The target is an HTH HARE-type domain-containing protein from Hungatella hathewayi.

Target sequence: MGYSFLDLAKEVLEYESIPLSVEEIWEAAGRNGLLEKLSSSGTPPFRTLSARIYVDLKNNQDTIFEQVSKRPAKFFLKGQTAGL

Starting nanobody, numbered sequentially along the chain: QVQLVESGGGVVQTGDSLMLSCTVSGHTVEGRAIGWFRQTPRKQREFVAAISGILGIAIYGNSVKGRFTVSRDNAKNMVYLRMNSLKPEDTAVYFCAVARGGKLSVSSPERYEYWGQGTQVTVSS

Backbone model:
């Protein structure tokens, strides 16, 4: 029951409260010290975060995420009002 | 122990510019969103602008977009609201506030846990 890439994305989106790209989620996680909570190593974690969000959107009926734009690709929490 | 103090309000003319400051003590402005709201006697607080806590991304209410700019100075622990092209409709008491963590939008007053006492801005026609 470790801290996942999706837990990281959730926490960042809750604090920033605006739609973010994966790159922005990753940058905010780094600035806020959340990367230290991940237990992964090896390939760049950014690619893993991106893959996990898209897989969750595709395969998880109960996903808490949604994609709110495509160019650029931005994500937010499903059912919440962004501060746009 | 957290205190927010707004300053820079006053009486100005239509078309003028004004800059409000929000000084925060007992809490760092970095890491939490800081919002600006305004209130007239007849209405609930209206969202004006916010700056996101981590990346410093600015968010604006539709009525002020293109005229107002929010910014943050982490070293001074201050947030600013530059207001250009002021209109009589901008007359209000302006409040800054520090957001709590959570799921609510930065445009929702319920997202905010600490509030300043407000500074009056009056725009004459």
């Amino acid at each position: 029951m470790g801290y996942s890439f999706l837990d990281l994305a959730k926490e960042v989106l809750e604090y920033e409260s605006i739609p973010l790209s994966v790159e922005e989620i990753w940058e905010a996680a780094g600035r806020n010290g959340l990367l230290e909570k991940l237990s992964s190593s090896g390939t760049p974690p950014f690619r893993t975060l991106s893959a996990r969000i898209y897989v969750d959107l595709k395969n998880n009926q109960d996903t808490i995420f949604e994609q709110v734009s495509k160019r650029p690709a931005k994500f937010f929490l499903k059912g919440q009002t962004a501060g746009l | 122990q957290v205190q927010l103090v707004e300053s820079g309000g006053g009486v100005v003319q239509t078309g003028d510019s004004l800059m409000l400051s929000c000084t925060v003590s007992g809490h760092t402005v970095e890491g939490r969103a800081i919002g600006w709201f305004r209130q007239t006697p007849r209405k609930q607080r209206e969202f004006v602008a916010a700056i996101s806590g981590i990346l410093g991304i600015a968010i604006y209410g539709n009525s002020v977009k293109g005229r107002f700019t929010v910014s943050r100075d982490n070293a001074k622990n201050m947030v600013y609201l530059r207001m250009n092209s002021l209109k009589p409709e901008d007359t209000a008491v302006y409040f800054c506030a520090v957001a709590r963590g959570g799921k609510l939008s930065v445009s929702s007053p319920e997202r905010y846990e600490y509030w300043g006492q407000g500074t009056q801005v009056t725009v004459s026609s």

All structures here are predicted, and every binding outcome is computed from them rather than measured.

Benchmarked against the starting design, our first template, the S105D mutant ranks lower for predicted binding. Ser105 in CDR3 rests against the target's Thr81 and hydrogen-bonds to the backbone of Ala82 and Gly83. Aspartate adds a charge and cannot donate a side-chain hydrogen bond, which may suit this loop poorly, but the mutant cannot be placed reliably enough to check.

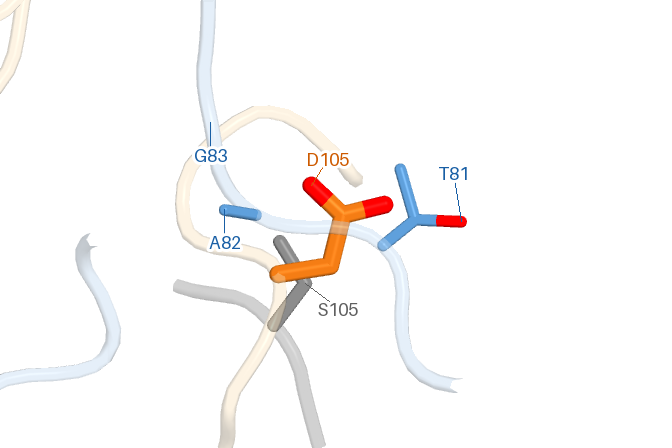
S105D beside target Thr81, Ala82 and Gly83, with the old side chain gray, the new one orange and target residues blue. Throughout, dashed lines are the polar contacts of just the one model drawn; the text goes by what most predictions agree on, which may be fewer bonds.

The binder bearing L104G is predicted to stick to the target better than the template. Leu104 in CDR3 only grazes the target's Ser17, whereas Gly104 hydrogen-bonds to it through the backbone. Shedding a mostly idle side chain probably lets the loop settle into a better shape. This mutant becomes the template.

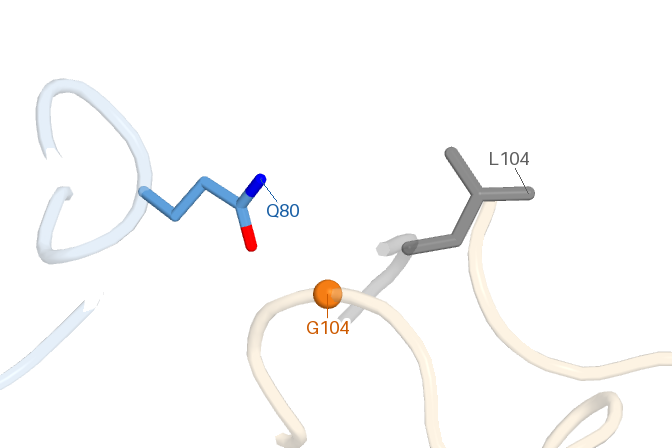
L104G with target Gln80.

If L55A, I57Y and G102F are applied together, predicted binding drops sharply. In CDR2, Leu55 lies along the target helix at Glu24, Glu27, Ala28 and Arg31, and Ile57 meets target Ile18 and Glu24. Gly102 in CDR3 skims target Glu14 and Tyr15. The mutant has no dependable binding geometry, so lost leucine packing and crowding by the new rings are both possible causes.

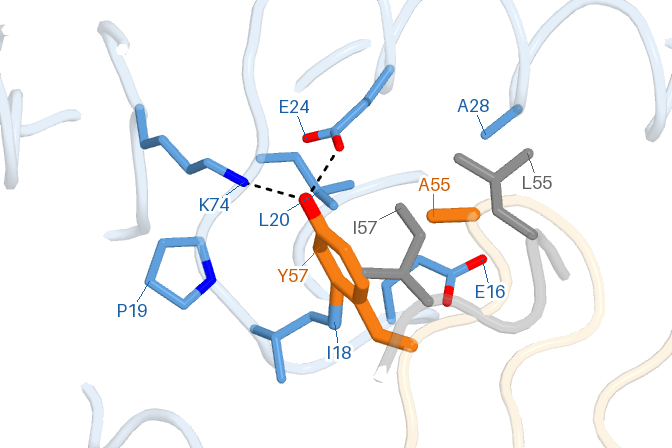
L55A and I57Y near target Glu16, Ile18, Glu24 and Ala28.

With I54V, L55D and S105G, the binder is expected to bind far less tightly, and the model cannot position it with confidence. In the template, Ile54 nestles among target Tyr15, Glu16, Ala28, Arg31 and Asn32, while Ser105 has only light contacts. Valine would fill less of that space, and Asp55 would bring negative charge toward target Glu24 and Glu27, though no replacement can be singled out.

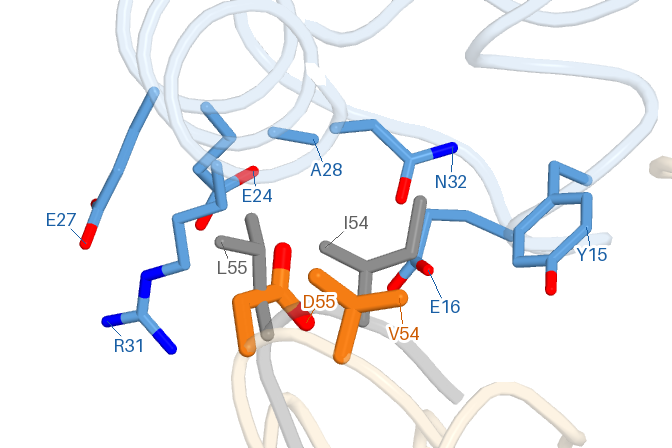
I54V and L55D laid onto the template's pose, near target Tyr15, Glu24, Glu27, Ala28 and Arg31.

Compared with the template, the S52T, G53D and I59L mutant ranks far lower for predicted binding. Among these CDR2 residues, Ser52 hydrogen-bonds to the target's Glu16, Gly53 sits just beside that glutamate, and both Ser52 and Ile59 touch target Ile18. An aspartate next to Glu16 is a plausible source of repulsion, but there is no trustworthy model of the complex to confirm it.

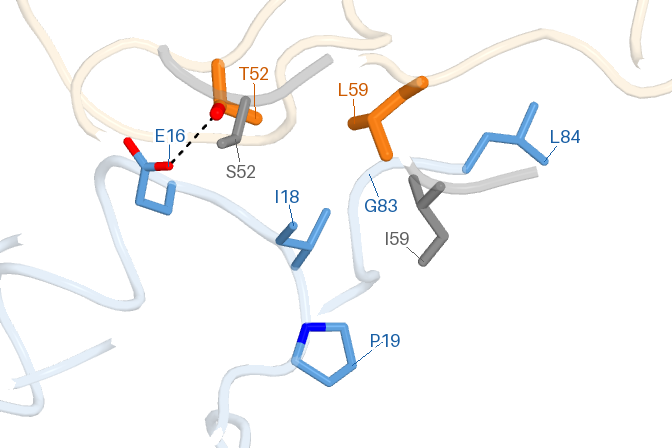
S52T and I59L near target Glu16, Ile18 and Leu84.

The binder bearing S52G, S105G and S107T is predicted to hold the target less well than the template. Gly52 gives up the hydrogen bond to target Glu16 and the contact with Ile18, and Gly105 remains peripheral. In CDR3, Thr107 still touches target Leu84 but lacks serine's bonds to the Ala82 and Gly83 backbone. The binder's Val106 also loses its backbone bond with target Ser17. These losses likely outweigh the new packing of binder Arg111 against Ser17.

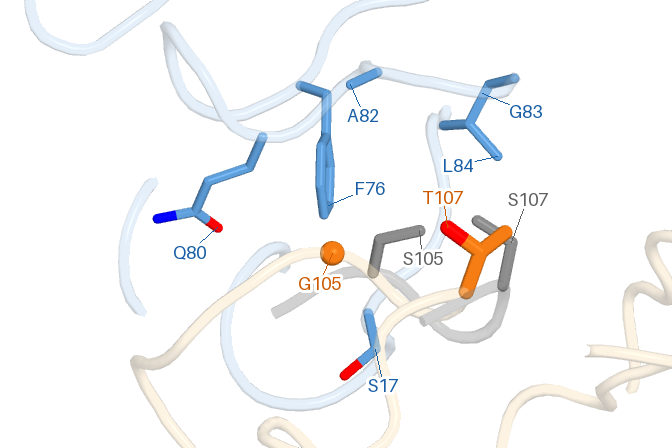
S107T and S105G near target Phe76, Ala82, Gly83 and Leu84.

If S52N, K103L and G104D go in together, predicted binding falls steeply, with no convincing docked arrangement. Lys103 in CDR3 only brushes the target's Glu14, but removing it while adding Asp104 makes the loop more negative near an acidic surface. Asp104 could also disturb glycine's backbone bond to target Ser17, and Asn52 may fit poorly against Glu16. Any of these could contribute.

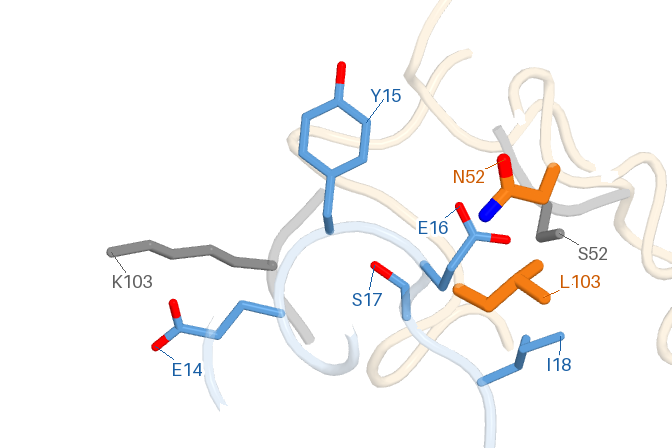
S52N and K103L laid onto the template's pose, near target Glu14, Glu16 and Ile18.

With S52A, G53T and L55Q, the binder is expected to bind much more weakly. Ala52 has no hydroxyl for the target's Glu16, Thr53 adds bulk beside it, and Gln55 puts a polar group where leucine covers the helix. The mutant's placement is too uncertain to separate these effects, and the template stays as it is.

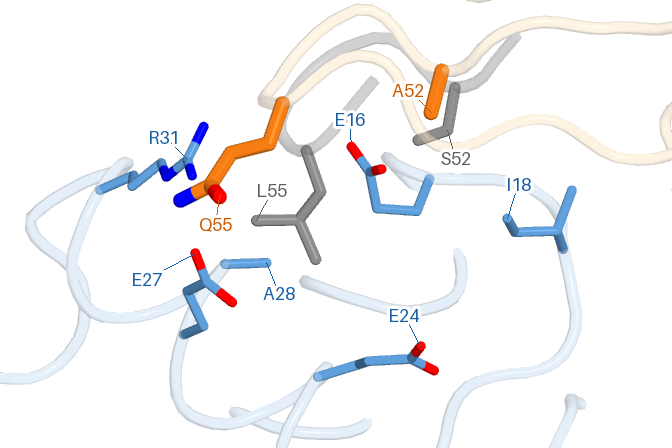
L55Q and S52A laid onto the template's pose, near target Glu16, Glu24, Glu27 and Ala28.

Set against the template, the G31S, G101Y and S107V mutant ranks higher for predicted binding. In CDR1, Ser31 swaps glycine's backbone bond to the target's Tyr15 for packing against it. Position 101 in CDR3, previously without steady contact, now lays a tyrosine against target Glu11, Glu14 and Tyr15 and hydrogen-bonds to Glu14. Its neighbor Gly102 gains a backbone bond with Glu14 too. Val107 trades serine's hydrogen bonds for nonpolar contact with target Gly83 and Leu84. The broader footprint probably explains the gain, and all three replacements carry forward.

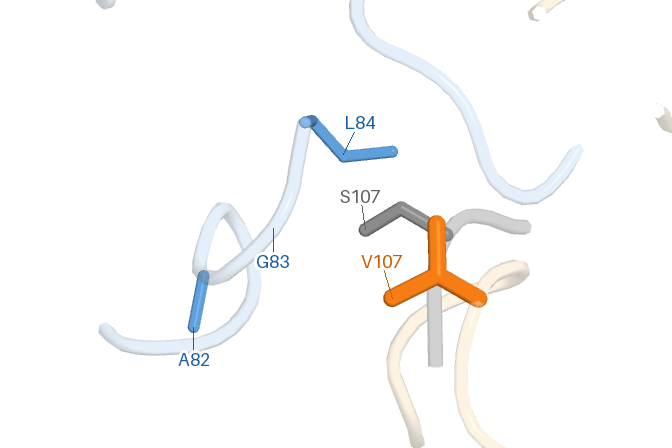
S107V with target Ala82, Gly83 and Leu84.

The binder bearing S52T alone is predicted to grip the target better than the template, and takes its place. Threonine keeps serine's hydrogen bond to target Glu16 and its packing against Glu16 and Ile18, while the binder's Ser105 gains contact with target Leu84. The extra methyl may snug up the fit without sacrificing the hydroxyl. This suggests G53D or I59L drove the earlier loss, although the template has since changed.

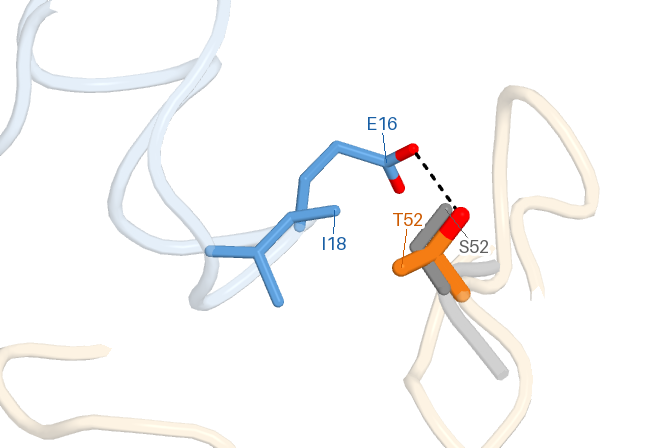
S52T with target Glu16 and Ile18.

If I34M, Y101P and V106I are applied, predicted binding goes down. Position 34 in CDR1 has no lasting target contact either way. Pro101 keeps only the target's Tyr15, and Ile106 still lies against Ser17 and Ile18 but loses valine's backbone bond with Ser17. The binder's Ser31 also lets go of target Tyr15 and its hydrogen bond to Asn32, so a loosened CDR1 may be part of the cost.

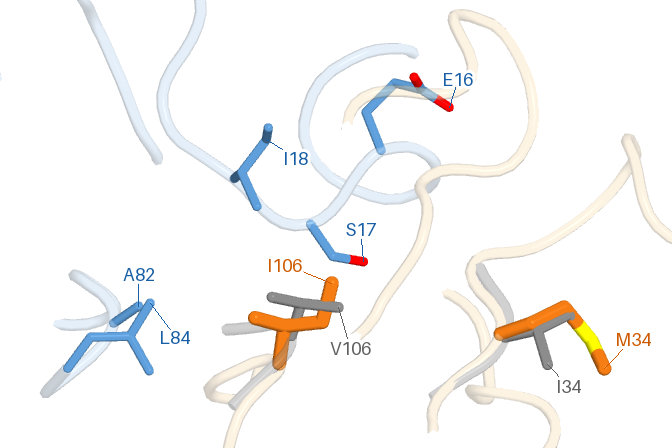
V106I and I34M, with target Ser17, Ile18 and Leu84.

With E30S, Y101P and V106I, the binder is expected to bind less tightly. Neither residue at CDR1 position 30 steadily reaches the target. Pro101 again gives up target Glu11 and Glu14, Ile106 lacks the Ser17 backbone bond, and binder Ser31 slips from Tyr15 and Asn32. New contacts elsewhere, including binder Leu55 with target Leu20, apparently do not compensate.

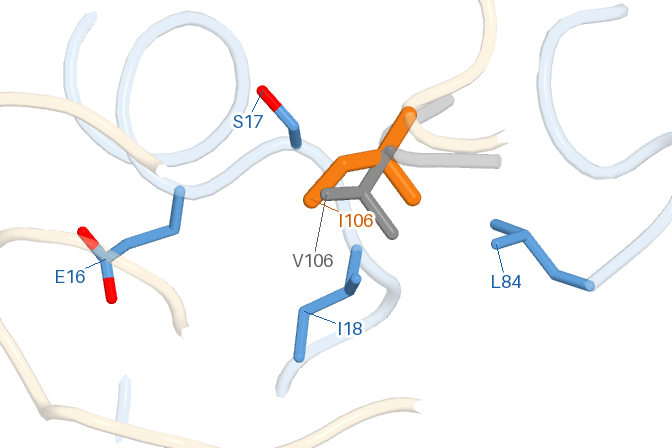
V106I with target Glu16, Ser17, Ile18 and Leu84.

Benchmarked against the template, the G102K mutant ranks lower for predicted binding. A lysine near the target's Glu14 looks attractive on charge, but it merely leans on that residue, and glycine's backbone bond with Glu14 disappears. The binder's Tyr101 loses its hold on Glu11 and Glu14 as well. Glycine likely allows a close backbone approach that lysine does not.

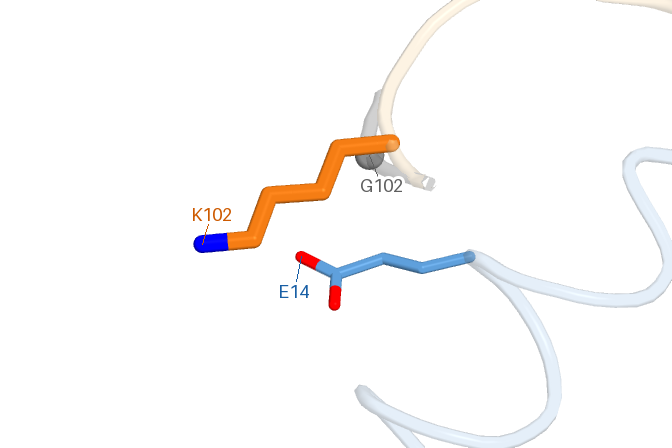
G102K with target Glu14.

The binder bearing S31F, G104I and R111K is predicted to stick less well than the template. Phe31 still meets the target's Tyr15 but cannot hydrogen-bond to Asn32. Gly104's backbone bond, which in this template goes to target Gln80, gives way to glancing contacts with isoleucine. In CDR3, Lys111 keeps arginine's bond to target Ser17 but misses the Glu14 backbone. Each replacement costs a hydrogen bond, so the blame may be shared.

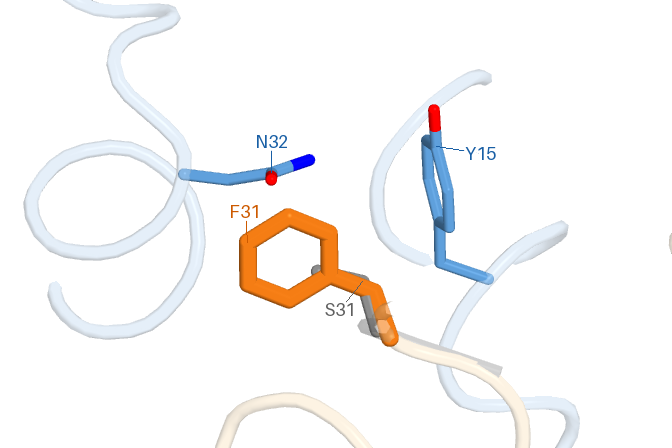
S31F with target Tyr15 and Asn32.

If Y101P is applied by itself, predicted binding stays about flat, and the template is kept. Proline retains contact with the target's Tyr15 while dropping tyrosine's contacts with Glu11 and Glu14, hydrogen bond included. Either those are worth little or proline makes up for them by stiffening the loop. Y101P alone therefore does not account for the two losses in which it appears.

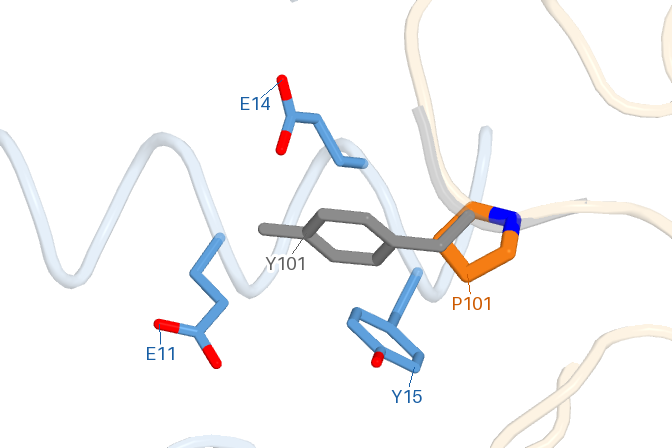
Y101P with target Glu11, Glu14 and Tyr15.

With Y101P, V106I and E113A, the binder is expected to bind more tightly, making this the new template. Pro101 now touches both Glu14 and Tyr15 of the target, and Ile106 keeps the Ser17 backbone bond along with its packing against Ser17 and Ile18. Binder Leu55 reaches target Leu20, while Ser105 adds contact with Phe76 and a bond to the Ala82 backbone. Position 113 in CDR3 makes no steady contact before or after. Removing its negative charge may help near an acidic target, or may reshape the loop, but E113A is never tested alone.

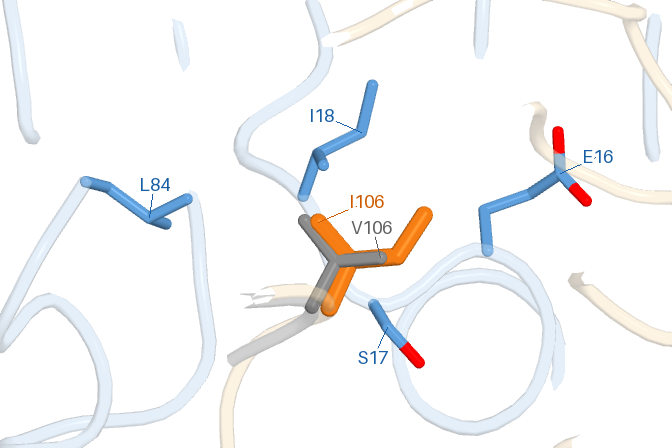
V106I with target Glu16, Ser17, Ile18 and Leu84.

Compared with the template, the S31G, G104L and S105P mutant ranks far lower for predicted binding. Gly31 loses the bond to target Asn32 and most of its contact with Tyr15. Leu104 forfeits the Gln80 bond and finds no steady partner, consistent with the earlier preference for glycine. Pro105 touches target Thr81 in place of Phe76, Leu84 and the Ala82 backbone. Losses in both loops plausibly add up, and the template is retained.

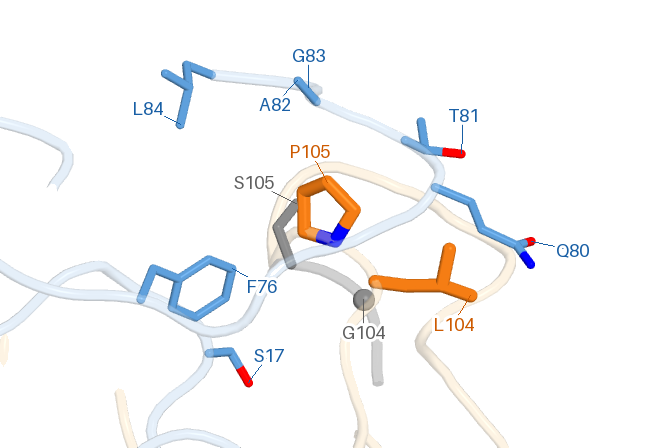
S105P and G104L near target Phe76, Gln80, Thr81, Ala82 and Leu84.

The best design overall carries G31S, S52T, G101P, L104G, V106I, S107V and E113A. It has a confidently modelled interface and is predicted to bind far better than the start.

Final sequence: QVQLVESGGGVVQTGDSLMLSCTVSGHTVESRAIGWFRQTPRKQREFVAAITGILGIAIYGNSVKGRFTVSRDNAKNMVYLRMNSLKPEDTAVYFCAVARPGKGSIVSPERYAYWGQGTQVTVSS

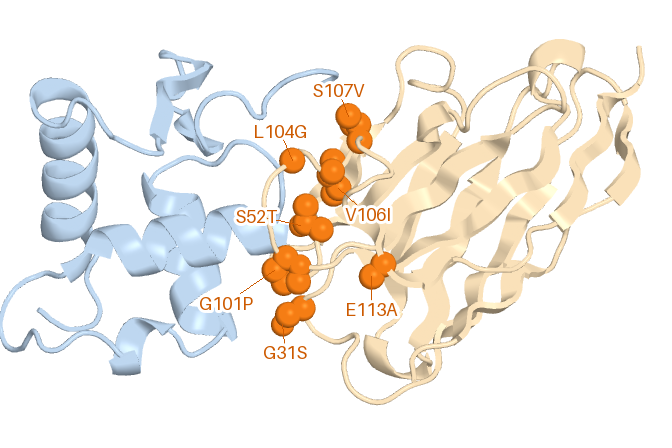
The final complex, with the target pale blue, the binder pale orange and side chains that differ from the start as orange spheres.

For this target, the predictions favor a binder that surrounds the stretch from Glu14 to Ile18 and covers the neighboring helix. In CDR2, that means a small hydroxyl side chain at 52, preferably threonine, for target Glu16, with Gly53 beside it. Hydrophobic Ile54 and Leu55 cover the helix around Ala28 and Arg31, and Ile57 and Ile59 meet Ile18. In CDR1, Ser31 suits target Tyr15 and Asn32.

In CDR3, the predictions favor glycine at 102 and 104, whose backbones bond to target Glu14 and Gln80, and serine at 105 for the Ala82 backbone. Branched nonpolar residues fit at 106, against Ser17 and Ile18, and at 107, against Gly83. Arg111 bridges Glu14 and Ser17, while position 101 accepts tyrosine or proline against Tyr15.

The changes to avoid are added bulk at those glycines, shrinking or polarizing the CDR2 hydrophobes, and new aspartates at the interface, since every such mutant is predicted to bind worse. Most come in combinations, so the firmest single-position lessons are Thr52, Gly102, Gly104 and keeping aspartate out of 105.